The target is a MoaD/ThiS family protein from Candidatus Abyssubacteria.

Target sequence: MEFPLYGQSAGSPVKDSNDMPNVKVRYLGAFADSVPSKEETCSFTARSLGALLDQLLERNGERFRSLMINPETGNLRSGTTLLVNGQRRDLDHELSDGDEITLLTPVAGGNTS

Starting nanobody, numbered sequentially along the chain: QVKLEESGGGLVQAGGSLRLSCAASGRTASLKDMGWFRQTPGKERELVAAINLVNGRTHYADSVKGRFTISRDNAKSTVYLQMNSLKPEDTAVYYCAAEGFFSGYTYWGPGTQVTVSS

Folding the sequences together gives this model.
């Protein structure tokens, strides 16, 4: 099909700014070295912090994944800090349009768990 | 998106065996667990078996322990449920389901009927 080039016109796909939830993601600590850009804007359909993190696993490579997931348990690595607008939140937290998500590996002092 | 497709359901006599397959396709890097739920009319879905895709650890409902085995083929993102020593009470619609690392079971297959006749 020659018609279906997305992004060519104002398409029906994803277009809008205010009607579509999106967040800014900041990658700090070792996460910053595992991704192409330490800041990015992400849009998504499911609103939980956990669902956003699952999207990030899909779009980022193996280095990011290895920093995020404990290979023994399959869970988030201990000591990882997840902030929404500067505050720690659980994976069930509901995100709002315009939120800023920060991902931070464990810091020095309480370094490496 | 992740899509789950079950196969292998059908009619089998009590005491027999059946093997279900569930193929996951699409963006599967976010999947932590895959498993099987079952449902009979008028009742809630119940977890039958699950396997952690990271470490291979398995879990089974008490009603199927020793008779059912869940396994995986990592190369194809496929999970299997080997059902042995089937009983009429195992009759149900079996659903494949997948759980993300950071979200609950949010992906479901359409279901496959398993009927165990006496």
């Amino acid at each position: 099909m020659e018609f279906p080039l997305y992004g060519q016109s104002a398409g029906s796909p994803v277009k809008d700014s205010n009607d579509m939830p999106n967040v800014k993601v900041r990658y700090l600590g070792a996460f910053a070295d595992s991704v192409p850009s330490k800041e990015e804007t992400c849009s998504f359909t499911a609103r939980s912090l956990g669902a956003l993190l699952d999207q990030l696993l899909e779009r980022n490579g193996e280095r990011f994944r290895s920093l995020m997931i404990n290979p023994e348990t399959g869970n988030l690595r201990s000591g990882t800090t997840l902030l929404v607008n500067g505050q720690r939140r659980d994976l069930d937290h509901e995100l709002s349009d315009g939120d800023e998500i920060t991902l931070l590996t464990p810091v020095a002092g309480g370094n490496t768990s | 998106q992740v899509k789950l497709e079950e196969s292998g359901g059908g009619l089998v006599q009590a005491g027999g065996s059946l093997r279900l397959s569930c193929a996951a396709s699409g963006r599967t890097a976010s999947l932590k667990d895959m498993g099987w739920f079952r449902q009979t009319p008028g009742k809630e879905r119940e977890l039958v078996a699950a396997i952690n895709l990271v470490n291979g650890r398995t879990h089974y409902a008490d009603s199927v322990k020793g008779r059912f085995t869940i396994s995986r083929d990592n190369a194809k993102s496929t999970v299997y449920l080997q059902m042995n020593s089937l009983k009429p009470e195992d009759t149900a619609v079996y659903y494949c389901a997948a759980e993300g690392f950071f979200s609950g079971y949010t992906y479901w297959g359409p279901g496959t009927q398993v009927t165990v006749s006496s």

Every structure and every effect on binding described here is a computed prediction, and none has been measured.

The first step makes two substitutions in the binder, K32→M in CDR1 and F102→L in CDR3. K32 hydrogen-bonds to target N75, while F102 lies among target G50, L53, D54, L57, M68, I69, L76 and L91 and forms a backbone hydrogen bond to D54. The modelled interface deteriorates, and the starting nanobody remains the working design. The variant cannot be placed reliably on the target. Methionine lacks lysine's hydrogen-bonding amine and leucine is smaller than phenylalanine, but this step cannot show which difference matters.

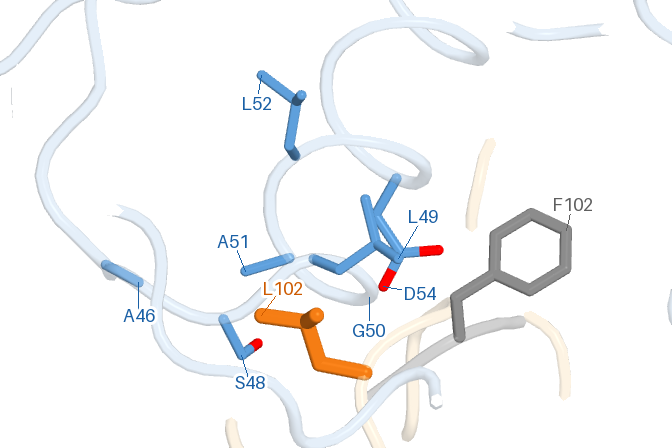
F102→L overlaid on the earlier pose near target G50, A51 and D54, with the old side chain gray, the new one orange and target residues blue. Here and below, any dashes link polar atoms that lie close in one sampled model; the text goes by what most predictions agree on, which may be fewer bonds.

Next come R27→N and S30→Y, both in CDR1. R27 rests against target E58, and S30 touches target D54 and E58, hydrogen-bonding to the latter through both backbone and side chain. Predicted binding is essentially unchanged, so the pair is not kept. Both new residues still touch E58, and Y30 hydrogen-bonds to it. Binder S103 gains contact with target A51, while the hydrogen bonds from binder A29 to target E58 and from binder N55 to target E72 disappear. This edge of the site appears to tolerate some rearrangement.

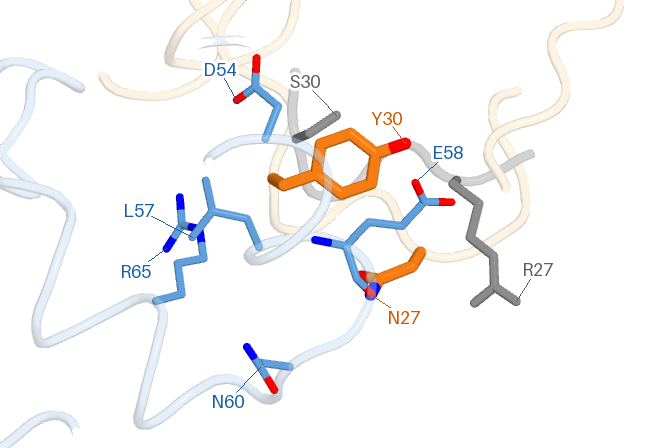
S30→Y and R27→N beside target D54, L57, E58 and R65.

The third step combines A29→S in CDR1 with F101→D in CDR3. The A29 backbone hydrogen-bonds to target E58 and R65; F101 lies against target L57, R65, I69 and G74, with its backbone bonded to D54. The pair is predicted to weaken binding and is dropped. No dependable pose emerges. A short, charged aspartate is probably a poor partner for the target's leucine and isoleucine, though A29→S may contribute.

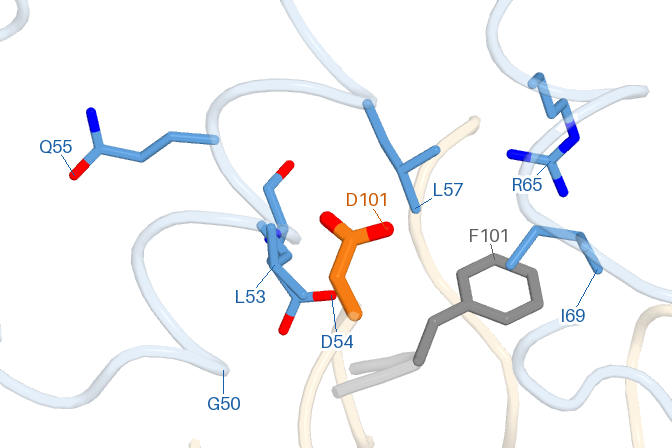
F101→D superimposed on the earlier pose, with target D54, L57, R65 and I69.

F101→E is then tried alone, replacing the ring that covers target L57 and I69 with a longer acid. The modelled interface deteriorates, and phenylalanine stays. The binder's placement is uncertain, but here the loss belongs to position 101. A likely cause is the cost of stripping water from a carboxylate against a largely nonpolar surface, even with target R65 nearby.

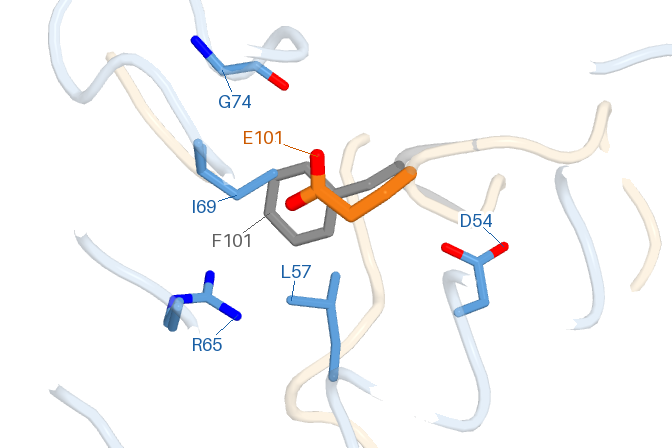
F101→E on the earlier pose, among target L57, R65, I69 and G74.

The fifth step pairs V54→Y in CDR2 with F101→R. Binder V54 touches target loop residues P71 and G74, adjoining the patch under F101. Binding is predicted to weaken, and neither substitution is retained. With no trustworthy pose to inspect, both a charge on the nonpolar patch and a bulky tyrosine crowding the loop are plausible explanations.

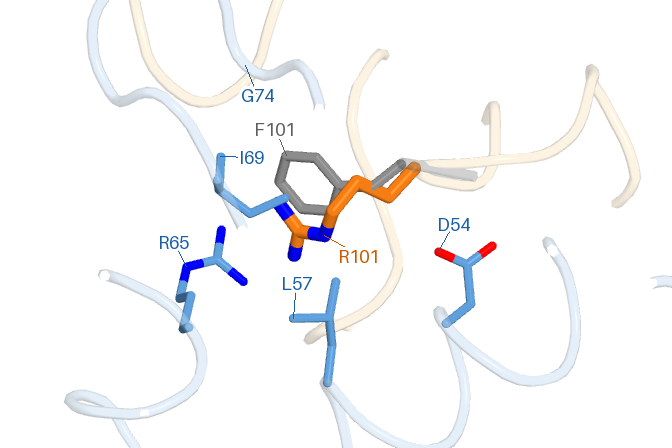
F101→R overlaid on the earlier pose, with target D54, L57, R65 and I69.

F102→S puts a small polar residue in place of the ring surrounded by target L53, L57, M68, I69, L76 and L91. The substitution is predicted to weaken binding and is set aside. The variant has no well-defined placement, probably because serine leaves this hydrophobic pocket mostly empty.

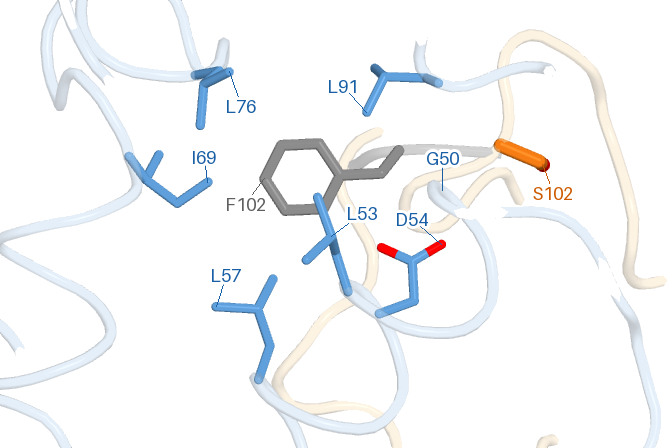
F102→S on the earlier pose, surrounded by target L53, L57, I69, L76 and L91.

In the seventh step, N52→E in CDR2 accompanies F102→Y. Binder N52 only grazes target T73, whereas F102 occupies the pocket. The modelled interface deteriorates, leaving the working design as it was. No reliable contacts can be read from the variant. Tyrosine's hydroxyl may be unwelcome among nonpolar side chains, but its effect cannot be separated from that of the new glutamate.

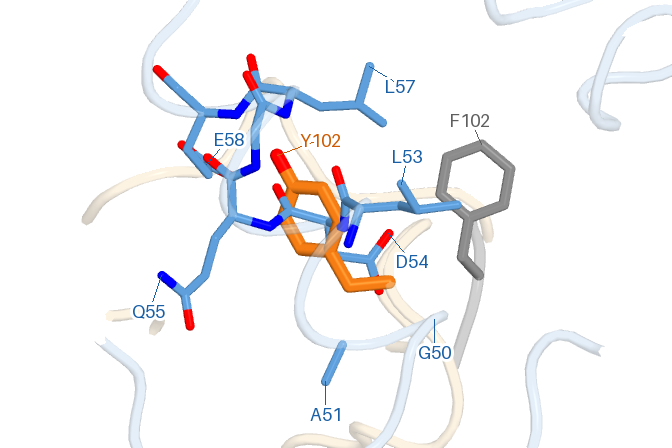
F102→Y superimposed on the earlier pose, beside target G50, L53, D54 and L57.

F101→K, on its own, places a flexible, positively charged side chain where the ring meets target L57, R65, I69 and G74. Predicted binding weakens, and the lysine is discarded. The complex is again poorly defined. Since glutamate and lysine each do harm alone, the problem is probably the exchange of a hydrophobic ring for a charge of either sign.

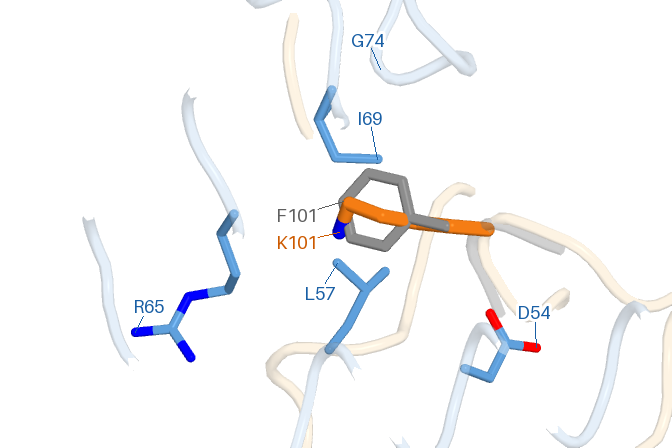
F101→K with target D54, L57, R65, I69 and G74.

The ninth step joins R27→N in CDR1 with Y105→G in CDR3. R27 leans on target E58, and Y105 has no consistent contact with the target. The modelled interface improves greatly, and both substitutions enter the working design. The binder shifts, with N27 still touching E58 and now hydrogen-bonding to the backbone of target D54. Binder N52 bonds to the backbone of target G74 and binder V54 reaches target I69, while binder A29 and S30 lose their hydrogen bonds to E58. G105 makes no steady contact either, so any effect it has is presumably indirect, perhaps letting CDR3 settle differently. R27→N brought no gain alongside S30→Y, and neither substitution can be credited alone.

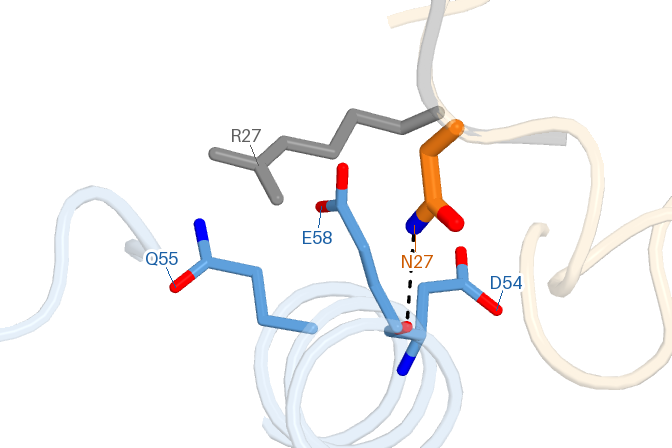
R27→N near target D54, Q55 and E58, with the old binder laid onto the new pose.

V54→L and S103→N follow. Binder V54 now sits against target I69, P71 and G74, and S103 in CDR3 hydrogen-bonds to target D54. Together they are predicted to weaken binding sharply, and both are rejected. L54 merely brushes P71 and G74, and N103 bonds to D54 only through its backbone. Binder F101 and F102 gain contact with target G74 and I69 respectively, but binder N52 loses its hold on G74 and binder A29 its bond to target R65. One or both positions may have too little room for a larger side chain.

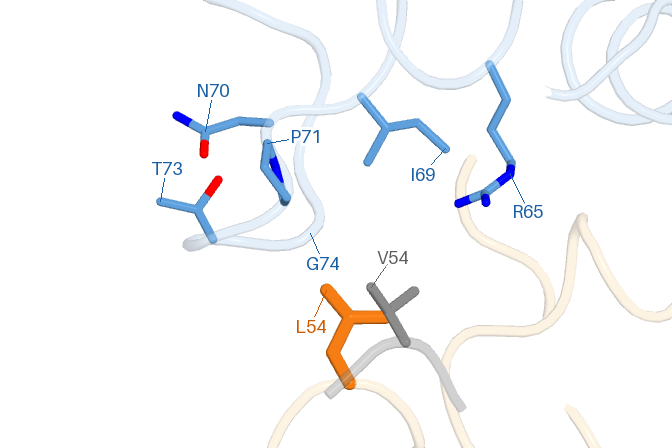
V54→L beside target I69, P71, T73 and G74.

The eleventh step is R57→F in CDR2, where the arginine touches target M1 and hydrogen-bonds to the backbone of target E72. The modelled interface holds about level, and arginine is retained. Phenylalanine only skims those residues and cannot form the hydrogen bond, which suggests that these peripheral contacts contribute little.

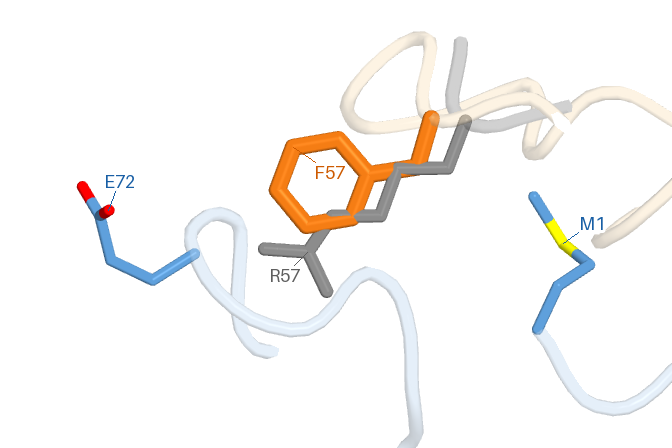
R57→F next to target M1 and E72.

G100→K adds a side chain at a CDR3 position that has no persistent contact with the target. It is predicted to strengthen binding substantially and joins the working design. K100 lies against target D54. In CDR1, the T28 and A29 backbones gain hydrogen bonds to target E58, although binder N27 and N52 give up their bonds to target D54 and G74. A positive side chain plausibly suits this acidic helix face, but no salt bridge is seen, and part of the benefit may come from the adjustment of CDR1.

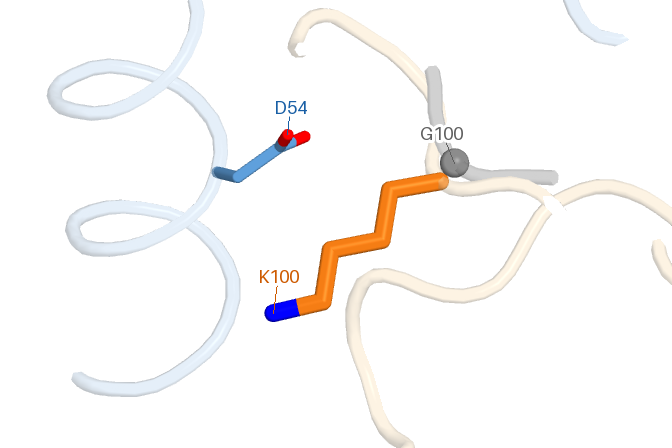
G100→K alongside target D54.

The thirteenth step brings N52→L in CDR2 and G104→R in CDR3. N52 at this point has only glancing contact with target M1, T73 and G74, and G104 has no stable partner. The modelled interface improves, and both are carried forward. In a shifted pose, binder L52 settles against target T73 and G74, and R104 forms a salt bridge with target D92. Binder K32 gains contact with G74, and binder N55 and R57 bond to the backbones of target P71 and E72 respectively. Contacts from binder F37 and A50 to target F3, and from binder V54 to target I69, are lost. Closer packing on the loop, the new charge pair or both could explain the gain.

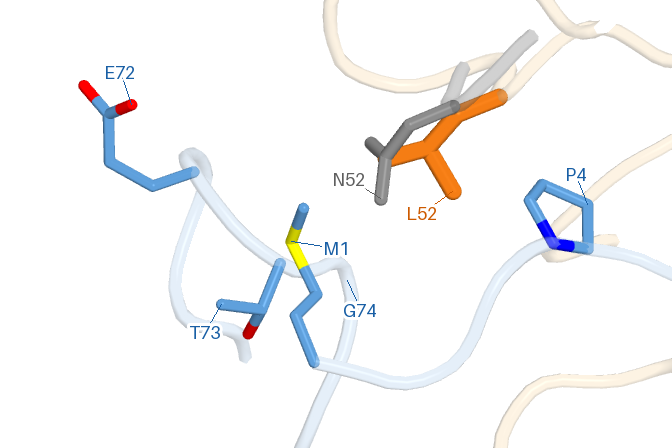
N52→L with target M1, E72, T73 and G74.

G35→L in CDR1 is then combined with S103→L. G35 lightly touches target L5, while S103 hydrogen-bonds to target D54 through both backbone and side chain. The modelled interface deteriorates severely, so the working design stands. The variant finds no convincing pose. Leucine cannot replace serine's hydroxyl bond, and a bulky residue at position 35 could also disturb the nanobody's own packing.

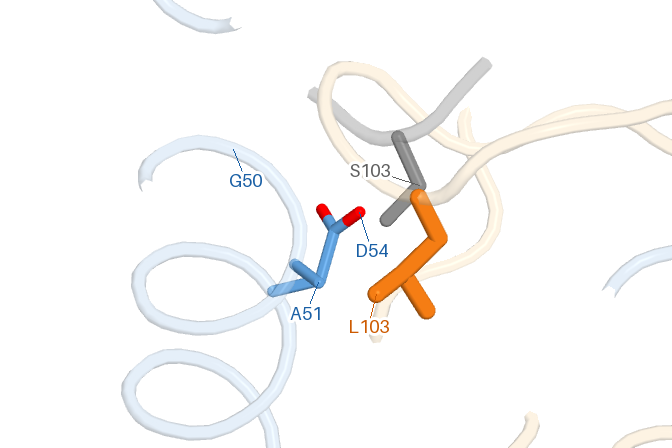
S103→L overlaid on the earlier pose, near target G50, A51 and D54.

The fifteenth step, F102→Q, exchanges the ring in the pocket lined by target L53, L57, M68, I69, L76 and L91 for an amide. Binding is predicted to weaken greatly, and the substitution is not adopted. No credible placement remains. Glutamine offers more bulk than serine did, so the pocket appears to require nonpolar character as well as volume.

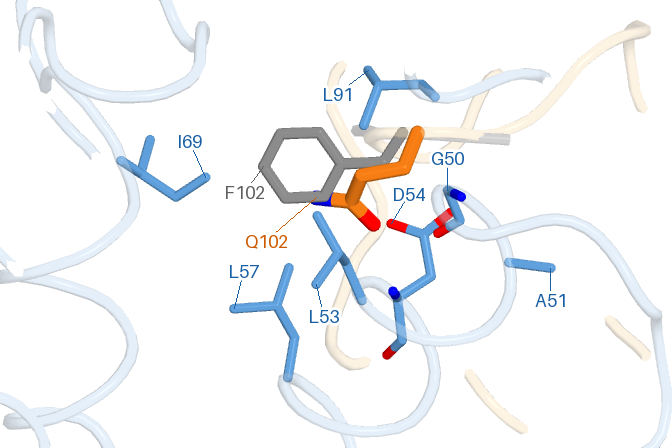
F102→Q on the earlier pose, amid target L53, L57, I69 and L91.

F102→L is now tested alone, at a position whose ring fills that same pocket and whose backbone bonds to target D54. Predicted binding stays about the same, and the working design keeps phenylalanine. Leucine preserves the backbone bond and touches target G50, L53, M68, I69, L76 and L91, though it no longer lies against D54 or L57. Binder F101 and S103 pick up target R65 and A51 respectively, while binder S30 loses target L57. An aromatic ring therefore seems dispensable here. The loss in the first step may reflect K32→M, or a starting interface less able to absorb the change.

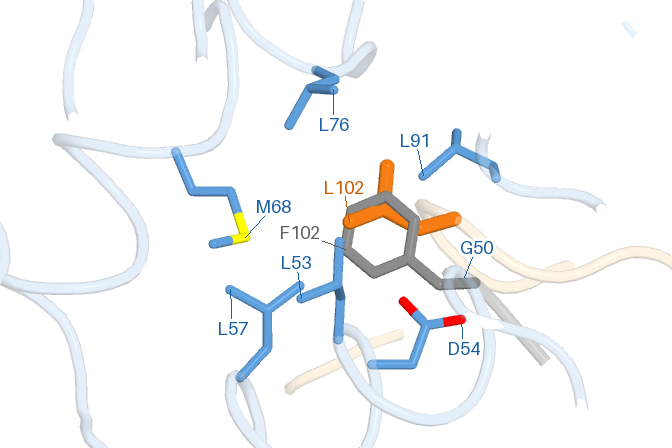
F102→L among target G50, L53, M68, L76 and L91.

The seventeenth step couples N55→E in CDR2 with F102→Y. N55 hydrogen-bonds to the backbones of target P71 and E72, and F102 sits in its pocket. The modelled interface deteriorates, and neither is kept. E55 touches P71 but makes neither hydrogen bond. Y102 retains the pocket contacts except target I69, and binder S103 gains target A51. Glutamate's inability to donate hydrogen bonds to backbone carbonyls may be responsible, as may the tyrosine hydroxyl.

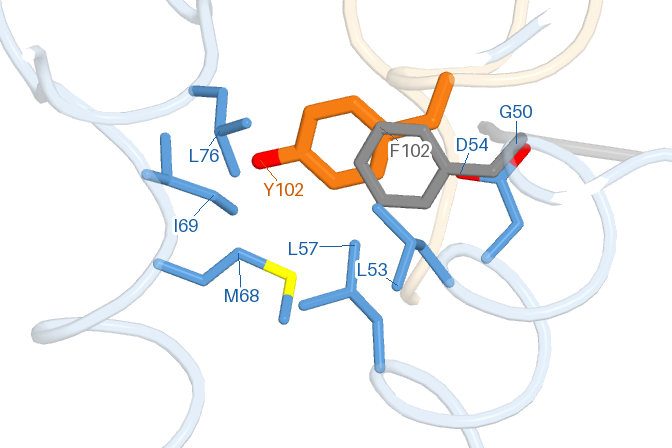
F102→Y with target L53, L57, M68, I69 and L76.

The best design overall is the one reached in the thirteenth step. It carries R27→N, N52→L, G100→K, G104→R and Y105→G, has a confidently modelled interface, and is predicted to bind far better than the starting nanobody.

Final sequence: QVKLEESGGGLVQAGGSLRLSCAASGNTASLKDMGWFRQTPGKERELVAAILLVNGRTHYADSVKGRFTISRDNAKSTVYLQMNSLKPEDTAVYYCAAEKFFSRGTYWGPGTQVTVSS

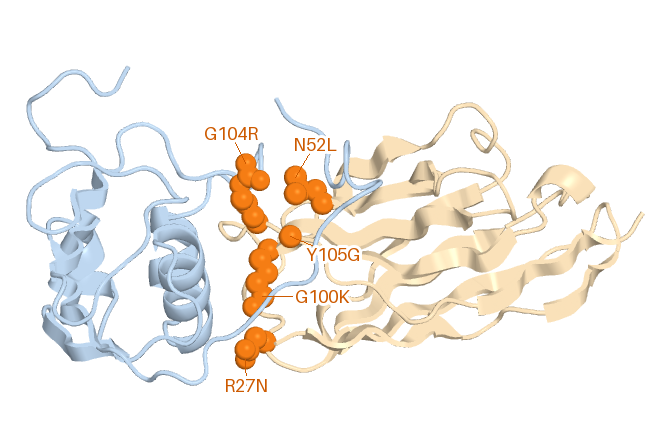
The whole final complex, with the target pale blue, the binder pale orange and the side chains that differ from the start as orange spheres.

Against this target, the predictions favor a hydrophobic CDR3 tip surrounded by polar contacts. Binder F101 covers target L57, I69 and G74, and binder position 102 fills the pocket formed by target L53, L57, M68, I69, L76 and L91. Phenylalanine suits that pocket, and leucine does about as well in the improved design. Beside the tip, the target's acidic residues call for hydrogen-bond donors and positive charge. Lysine at binder position 100, against target D54, gives the only gain traced to a single substitution. A small serine at 103 hydrogen-bonds to the same aspartate, and arginine at 104 pairs with target D92.

Around this core, binder residues 28 to 30 hold target E58 largely through their backbone, while CDR2 meets the target loop from P71 to G74 with nonpolar L52 and V54 and the donor N55. The models favor N27 with G105, and L52 with R104, although each benefit is established only for the pair. They disfavor a charge of either sign at 101 and a polar side chain at 102. Tyrosine at 102, larger residues at 54 or 103, and glutamate at 52 or 55 also deserve caution, with less certainty, because each appears only alongside another substitution.